# Side-chain changes in a minibinder against an FCP1 homology domain

The binder covers a mostly helical surface where hydrophobic side chains lie among charged and polar ones, with a loop and a strand alongside. This surface belongs to the target, an FCP1 homology domain-containing protein from Bacteroidota. All structures and binding effects described here are computed, and none was measured.

Target sequence: MLLYLDIDGVMVPANSWRRPEILEDDFPEFSLKAIKSLDRIISNSSADIVLTTSHKHKYTLNEWKDIFKLRNINTNKITRLPENTAHLNRKDELIIWFNSKHINDKFIIIDDDKSLNALPKFLKDRLILTSGSVGLTERLADEAIEKIEKLNHEFAK

Starting binder, 65 residues with two helices: NSSSSGNLTPEEREEKEKDAKLYIQVLINLIKQLKESSDPAERRFLIDAIKSVIEELKKIFKELQ

Computed backbone of the complex, before any changes:
């Protein structure tokens, strides 16, 4: 199971009247609700993370593990999309990524980017779209876990 | 960005033409992967993905007419 995970608008809600606190690793705090929600998804699925965030290449993968660890999230394997040097929107970035490799049949996408509503069905069916001002919630985690259970049943290997 | 048929702005037309070119490349690659796959679950996913991309291409070509 792969979890394509954004950070801004998912783990760090966008709020125009309040900025997130910056922790000792110089990265914003995560929403407490988003932490609990992501931990439930990982614990239920043993998912590996594929980072989609615009920050994905500002830190090494080991530094990313430490960012999650400091915020009380124990991650399995972490990988990331290639650097977005062509400044693609998120939809095109993901489509090009899926076209560049053998597709895993068990994945979920968690992101707030509204361009993802235009994904083709085989990708859009895997999408958990957050509100950027709210981020990842327990209700969306329930939805993600339900999708994962359906995928495990449909694509039992 | 338009849901109306037939009257695309130049920017909207360019975006849809880009999407069509990308989806043709995706379709070719998915067919290659299907030819190389022996896993029934992977093959089922690839078939569904191919059908999904064909449906997107049909919609785009209808809008470009």
């Amino acid at each position: 199971m792969l979890l394509y995970l954004d950070i801004d608008g998912v783990m760090v809600p966008a709020n125009s009247w309040r900025r997130p606190e910056i922790l000792e690793d110089d990265f914003p705090e995560f929403s407490l609700k988003a932490i609990k929600s992501l931990d439930r998804i990982i614990s239920n699925s043993s998912a590996d993370i594929v980072l989609t965030t615009s920050h994905k290449h500002k830190y090494t993968l080991n530094e990313w593990k430490d960012i999650f660890k400091l915020r009380n999230i124990n991650t399995n394997k972490i990988t990331r999309l290639p650097e977005n040097t062509a400044h693609l929107n998120r939809k095109d970035e993901l489509i090009i990524w899926f076209n560049s490799k053998h597709i895993n049949d068990k994945f979920i996408i968690i992101d707030d980017d509204k361009s993802l509503n235009a994904l083709p069905k085989f990708l859009k069916d895997r999408l958990i779209l957050t509100s950027g001002s709210v981020g990842l919630t327990e209700r969306l985690a329930d939805e993600a876990i339900e999708k994962i259970e359906k995928l495990n049943h449909e694509f039992a290997k | 960005n338009s849901s109306s048929s037939g009257n695309l702005t130049p920017e909207e037309r360019e975006e849809k033409e880009k999407d069509a070119k990308l989806y043709i490349q995706v379709l070719i690659n998915l067919i290659k992967q299907l030819k190389e796959s022996s896993d029934p679950a992977e093959r089922r996913f690839l078939i569904d993905a191919i059908k999904s991309v064909i449906e997107e291409l049909k919609k785009i070509f209808k809008e470009l007419q």

Each mutant is made from the best design so far and compared with it. All changes are in the binder.

1. How would Y23L, replacing a helix 1 tyrosine that rests against target Ile95 and Pro120, alter engagement with the target? It is predicted to weaken engagement and is dropped. Leucine keeps Pro120 but loses Ile95, suggesting that the larger ring is needed to span both.

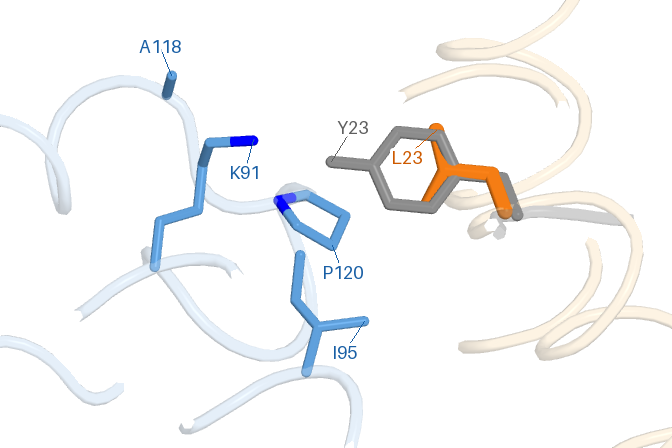
Y23L beside target Ile95 and Pro120, with the old side chain gray, the new one orange and target residues blue. Throughout, dashed lines are the polar contacts of just the one model drawn; the text follows the consensus of the predictions, so the two can differ.

2. Binder Val26 in helix 1 touches target Asn99, while Ser52 in helix 2 hydrogen-bonds to the backbone of target Lys121 and Phe122. What do V26N and S52E do to affinity? They sharply reduce predicted affinity and are discarded. No reliable binding pose emerges. Glutamate may be too large for serine's place, though either change could be responsible.

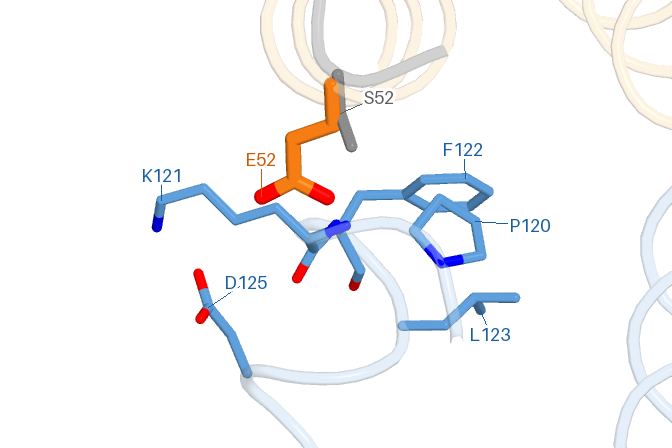
S52E overlaid on the earlier pose, near target Lys121 and Phe122.

3. Binder Lys18 forms a salt bridge with target Asp92, Tyr23 covers target Ile95 and Pro120, and Phe45 in helix 2 nestles among target residues including Ile103, Phe107 and Phe122. Should K18M, Y23I and F45A together count as a gain in binding? No, the predicted loss is large, and the mutant is dropped. Its placement is uncertain. Removing the phenyl ring plausibly empties a hydrophobic pocket, but that effect is not isolated.

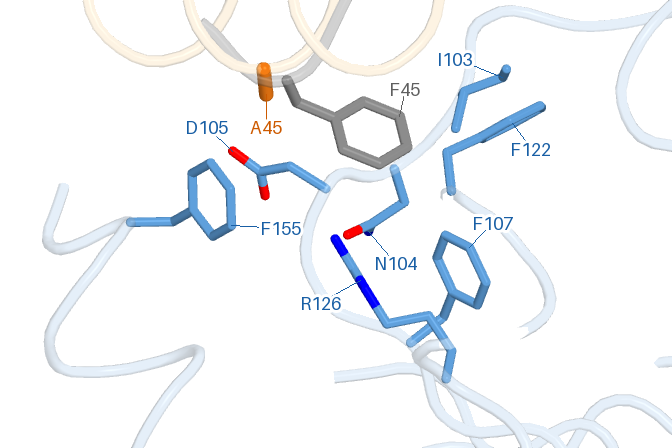
F45A overlaid on the earlier pose, near target Ile103, Phe107 and Phe122.

4. Binder Leu22 lies against target Ile95 and Ile96, Arg44 bonds to target Glu154's backbone, and Glu56 touches target Pro120. Does the L22M, R44I, E56Q mutant hold on more tightly? Seemingly not; its modelled grip loosens greatly, so the starting design stays. With both helices altered and no dependable pose, the cause is unresolved.

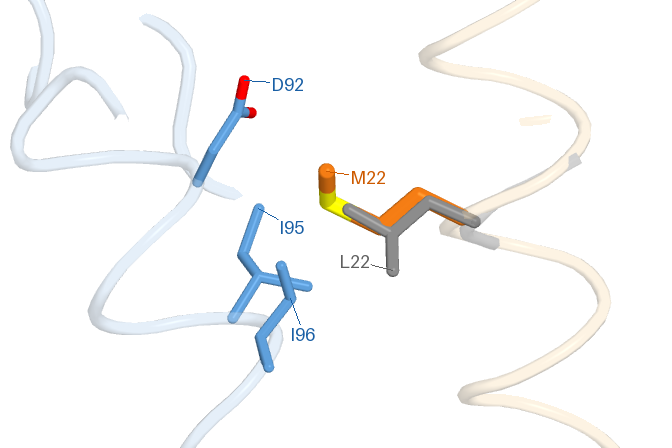
L22M overlaid on the earlier pose, near target Ile95 and Ile96.

5. Along binder helix 1, Asp19 pairs with target Lys91 but sits near target Asp92, Gln25 grazes target Asn99, and Gln33 bonds to the backbone of target Lys101 and Ile103. How would D19Q, Q25S and Q33R alter engagement? They strengthen predicted engagement and are carried forward. Gln19 hydrogen-bonds to target Lys91 and Asp92, and Ser25 to target Asn99. Arg33 keeps a contact with target His102 without the backbone bonds, and binder Lys18 loses its salt bridge. Relief of repulsion between the aspartates may contribute.

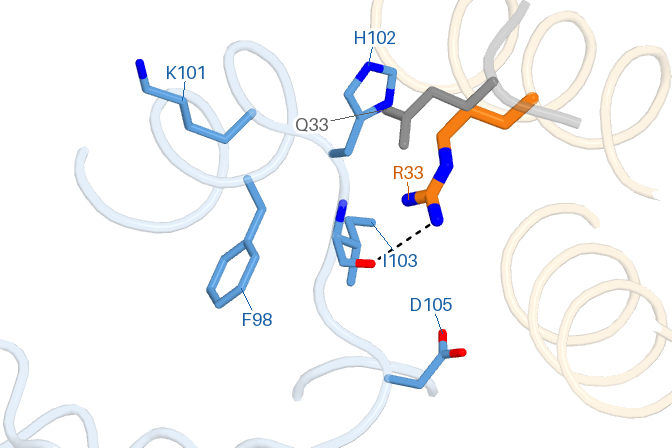
Q33R beside target Lys101, His102 and Ile103.

6. Binder Ser25 bonds to target Asn99, Glu42 sits near target Asp105, and Glu56 meets target Pro120. What do S25A, E42N and E56G do to affinity? Computed affinity falls steeply, and they are set aside. No convincing complex forms. Alanine cannot make serine's hydrogen bond and glycine may loosen helix 2, so several causes are possible.

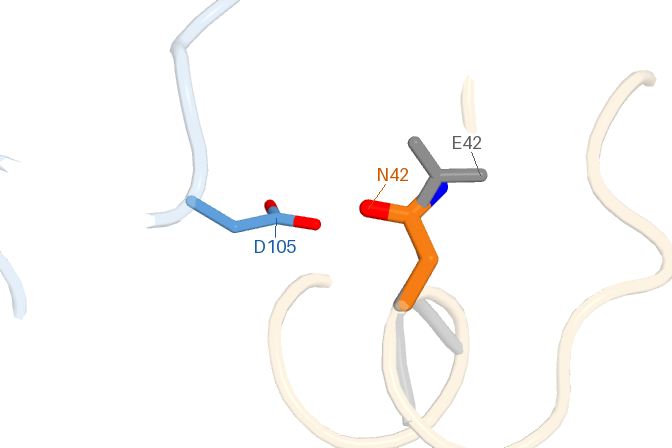
E42N overlaid on the earlier pose, near target Asp105.

7. In binder helix 1, Tyr23 contacts target Ile95 and Pro120, Val26 target Asn99, and Arg33 target His102. Is Y23M, V26E, R33Y a gain-of-binding mutant? No, it is predicted to bind far less well and is dropped. The pose is unreliable, but losing the ring at 23 or burying a charge at 26 could be costly.

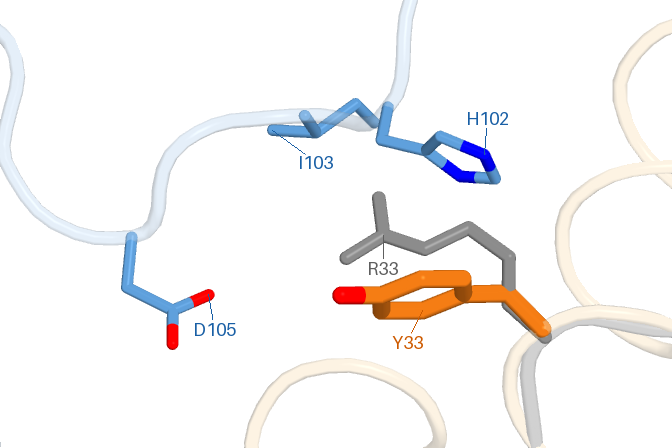
R33Y overlaid on the earlier pose, near target His102 and Ile103.

8. Does E42K, replacing the helix 2 glutamate near target Asp105, make the binder hold on more tightly? Seemingly yes; the predicted grip tightens, and the change is kept. Lys42 lies against that aspartate. No salt bridge is modelled, but replacing a like charge with an opposite one probably helps.

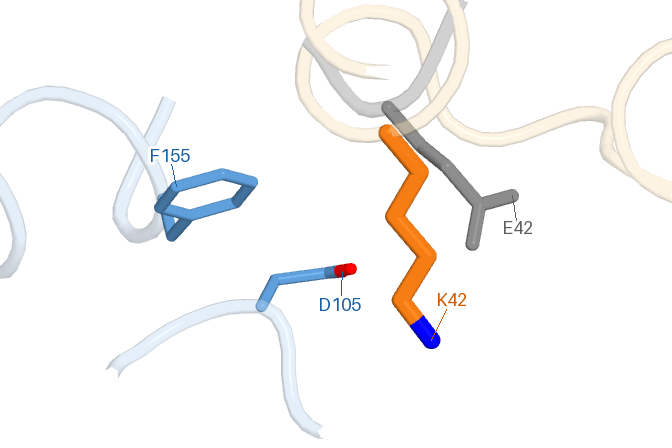
E42K beside target Asp105 and Phe155.

9. Binder Tyr23 still spans target Ile95 and Pro120, and Arg33 now touches target Ile103. How would Y23F and R33I alter engagement? They greatly weaken modelled engagement and are discarded. The binder cannot be placed confidently. Since phenylalanine preserves the ring, the tyrosine hydroxyl or the long polar side chain at 33 may matter.

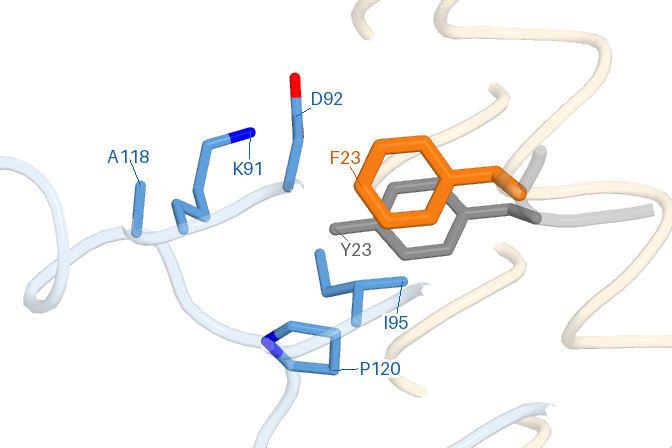
Y23F beside target Lys91, Asp92, Ile95 and Pro120.

10. Binder Glu15 lies near target Asp92, Arg44 brushes target Glu154, and Glu56 rests on target Pro120. What do E15R, R44P and E56M do to affinity? They cut predicted affinity severely and are left behind. There is no trustworthy pose. Proline may disrupt helix 2, masking any benefit from the charge reversal in helix 1.

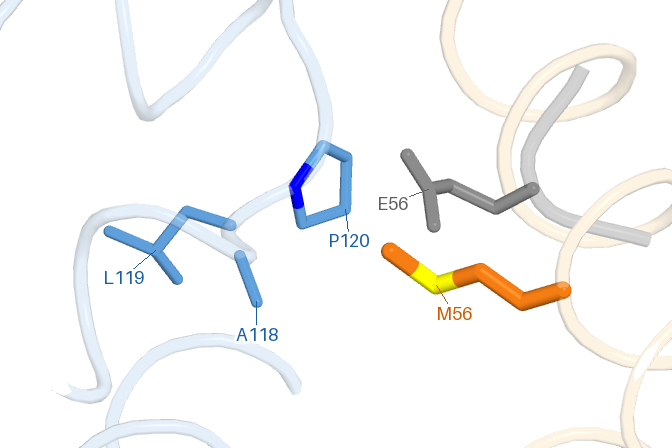
E56M beside target Ala118, Leu119 and Pro120.

11. Binder Leu30 in helix 1 has no stable target contact, while Ala41 in helix 2 touches target Phe155. Should L30S with A41G count as a gain in binding? Yes, a gain is predicted, and both are retained. Ser30 makes no lasting contact, and Gly41 only skims the target. Binder Phe45 trades target Phe155 for Asp105, which binder Lys42 releases. These shifts do not clearly explain the gain.

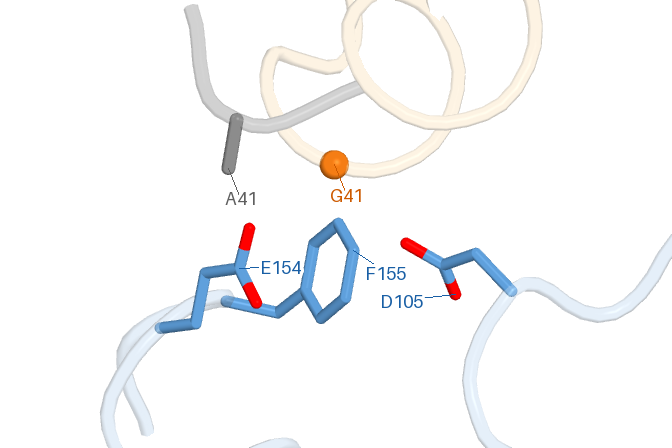
A41G beside target Asp105, Glu154 and Phe155.

12. Does P40R, at a helix 2 position with no consistent target contact, tighten the binder's hold? Seemingly not; the computed grip stays similar, and proline remains. Arginine only grazes target Ala156, probably too lightly to matter.

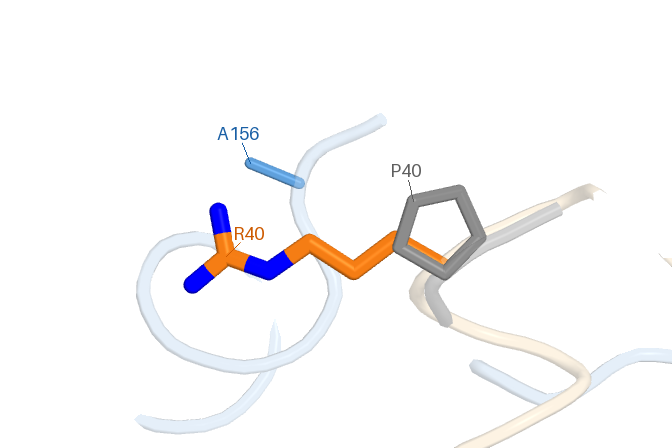
P40R beside target Ala156.

13. How would V26Q, replacing the helix 1 valine against target Asn99, alter engagement? It weakens predicted engagement greatly and is dropped. Glutamine hydrogen-bonds to target Asn99 and touches target Ile96, but in a different pose. The original fit may need a compact nonpolar residue here, consistent with the asparagine and glutamate mutants.

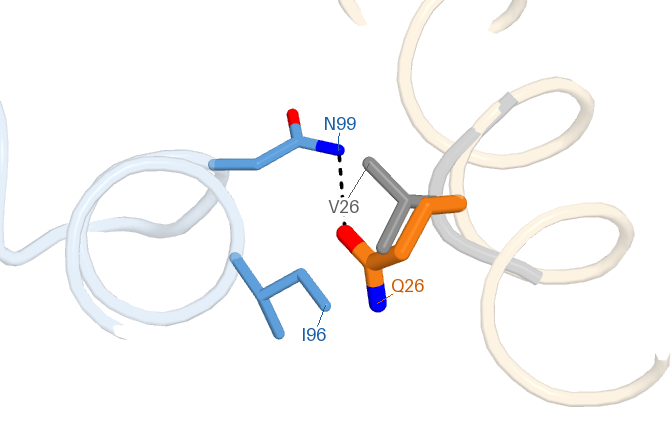
V26Q near target Ile96 and Asn99, with the old binder overlaid on the new pose.

14. Neither Lys18 nor Lys32 in binder helix 1 now contacts the target steadily. What do K18R and K32R do to affinity? They leave expected affinity about the same and are not adopted. Arg18 forms a salt bridge with target Asp92 while binder Gln19 loses its hydrogen bonds, perhaps an even trade. Arg32 finds no partner on the target.

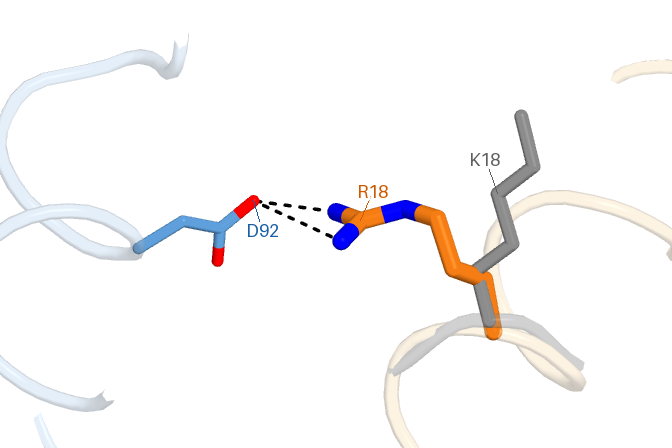
K18R beside target Asp92.

15. Should K58R, at a helix 2 position lacking stable target contact, count as a gain in binding? No, it is predicted to be neutral, so lysine stays. Arginine preserves the charge and also makes no lasting contact, which likely explains the result.

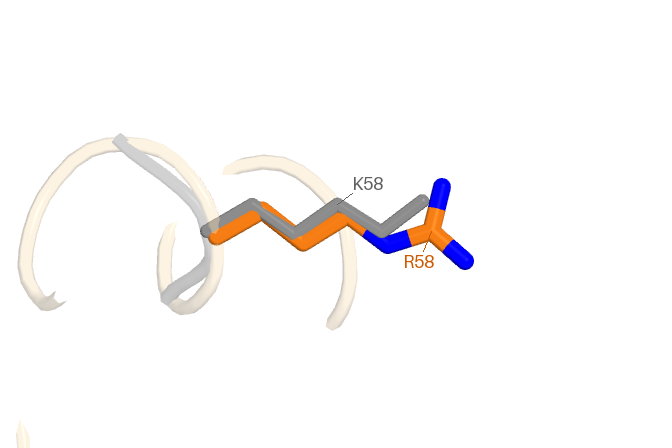
K58R, with no target residue near enough to draw.

16. Does combining P40R and K58R, both at helix 2 positions without a regular target partner, tighten the hold? Seemingly not; the modelled grip is similar, and neither is kept. Arg40 merely brushes target Lys157 and Arg58 remains free of the target, apparently adding little.

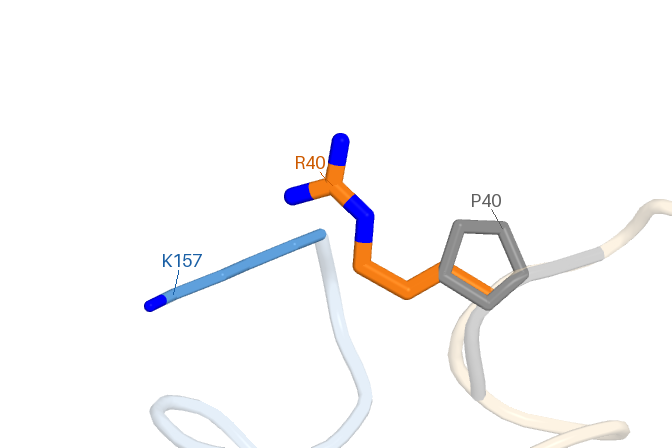
P40R beside target Lys157.

17. Binder Gln19 bonds to target Lys91 and Asp92, Ser25 to target Asn99, and Ser52 to target Phe122's backbone. How would Q19K, S25Q and S52Y alter engagement? Predicted engagement is far weaker, and they are discarded. In a different pose, Lys19 touches target Leu88, Gln25 has no partner, and Tyr52 meets target Lys91, Asp92 and Ile95. Tyrosine may not fit where serine did, though the other changes could contribute.

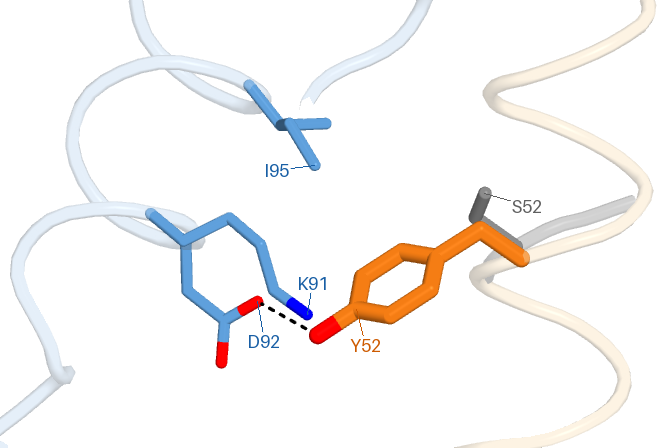
S52Y near target Lys91, Asp92 and Ile95, with the old binder overlaid on the new pose.

18. Binder Glu11 in helix 1 and loop residues Ser37 and Ser38 lack persistent target contacts. What do E11A, S37A and S38T do to affinity? Predicted affinity hardly moves, and they are not retained. The new side chains also stay off the target. Elsewhere, binder Pro40 meets target Lys157 and binder Gln19 loses its hydrogen bonds, suggesting those bonds are not essential.

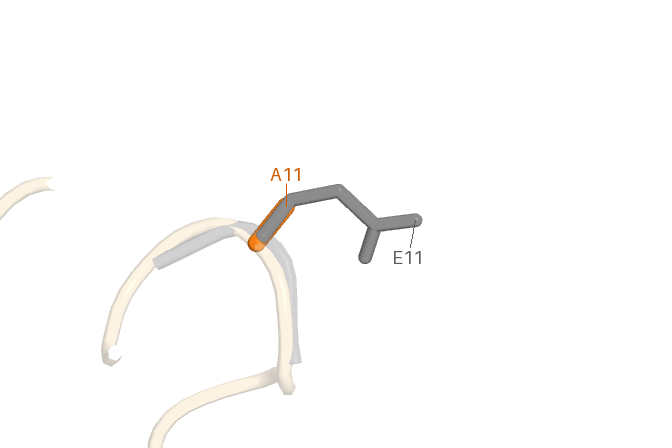
E11A, with no target residue near enough to draw.

The best design overall is mutant 11, which carries D19Q, Q25S, L30S, Q33R, A41G and E42K. It is predicted to bind far better than the starting design, with a confidently modelled interface.

Final sequence: NSSSSGNLTPEEREEKEKQAKLYISVLINSIKRLKESSDPGKRRFLIDAIKSVIEELKKIFKELQ

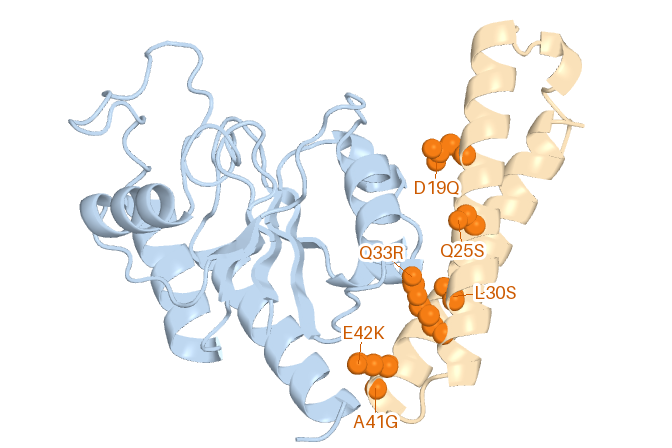
The final complex, with the target pale blue, the binder pale orange and side chains that differ from the start as orange spheres.

The predictions favor hydrophobic contacts from both binder helices. Helix 1 places Leu22 on target Ile95 and Ile96, Tyr23 across target Ile95 and Pro120, and compact Val26 against target Asn99. Helix 2 sets aromatic Phe45 among target Ile103, Phe107 and Phe122, small Ala49 and Ser52 against target Phe122, and Glu56 on target Pro120. Of these binder positions, only 23 and 26 were changed alone, so the other preferences are less certain.

Around that core, the predictions favor neutral Gln19 beside target Lys91 and Asp92, Ser25 and Asn29 hydrogen-bonding to target Asn99, and lysine over glutamate at binder position 42, near target Asp105. They disfavor leucine at 23, polar replacements at 26 and, more tentatively, loss of the ring at 45, bulk at 52 and proline within helix 2. Arginine at the outlying binder positions 40 and 58 offers no predicted benefit.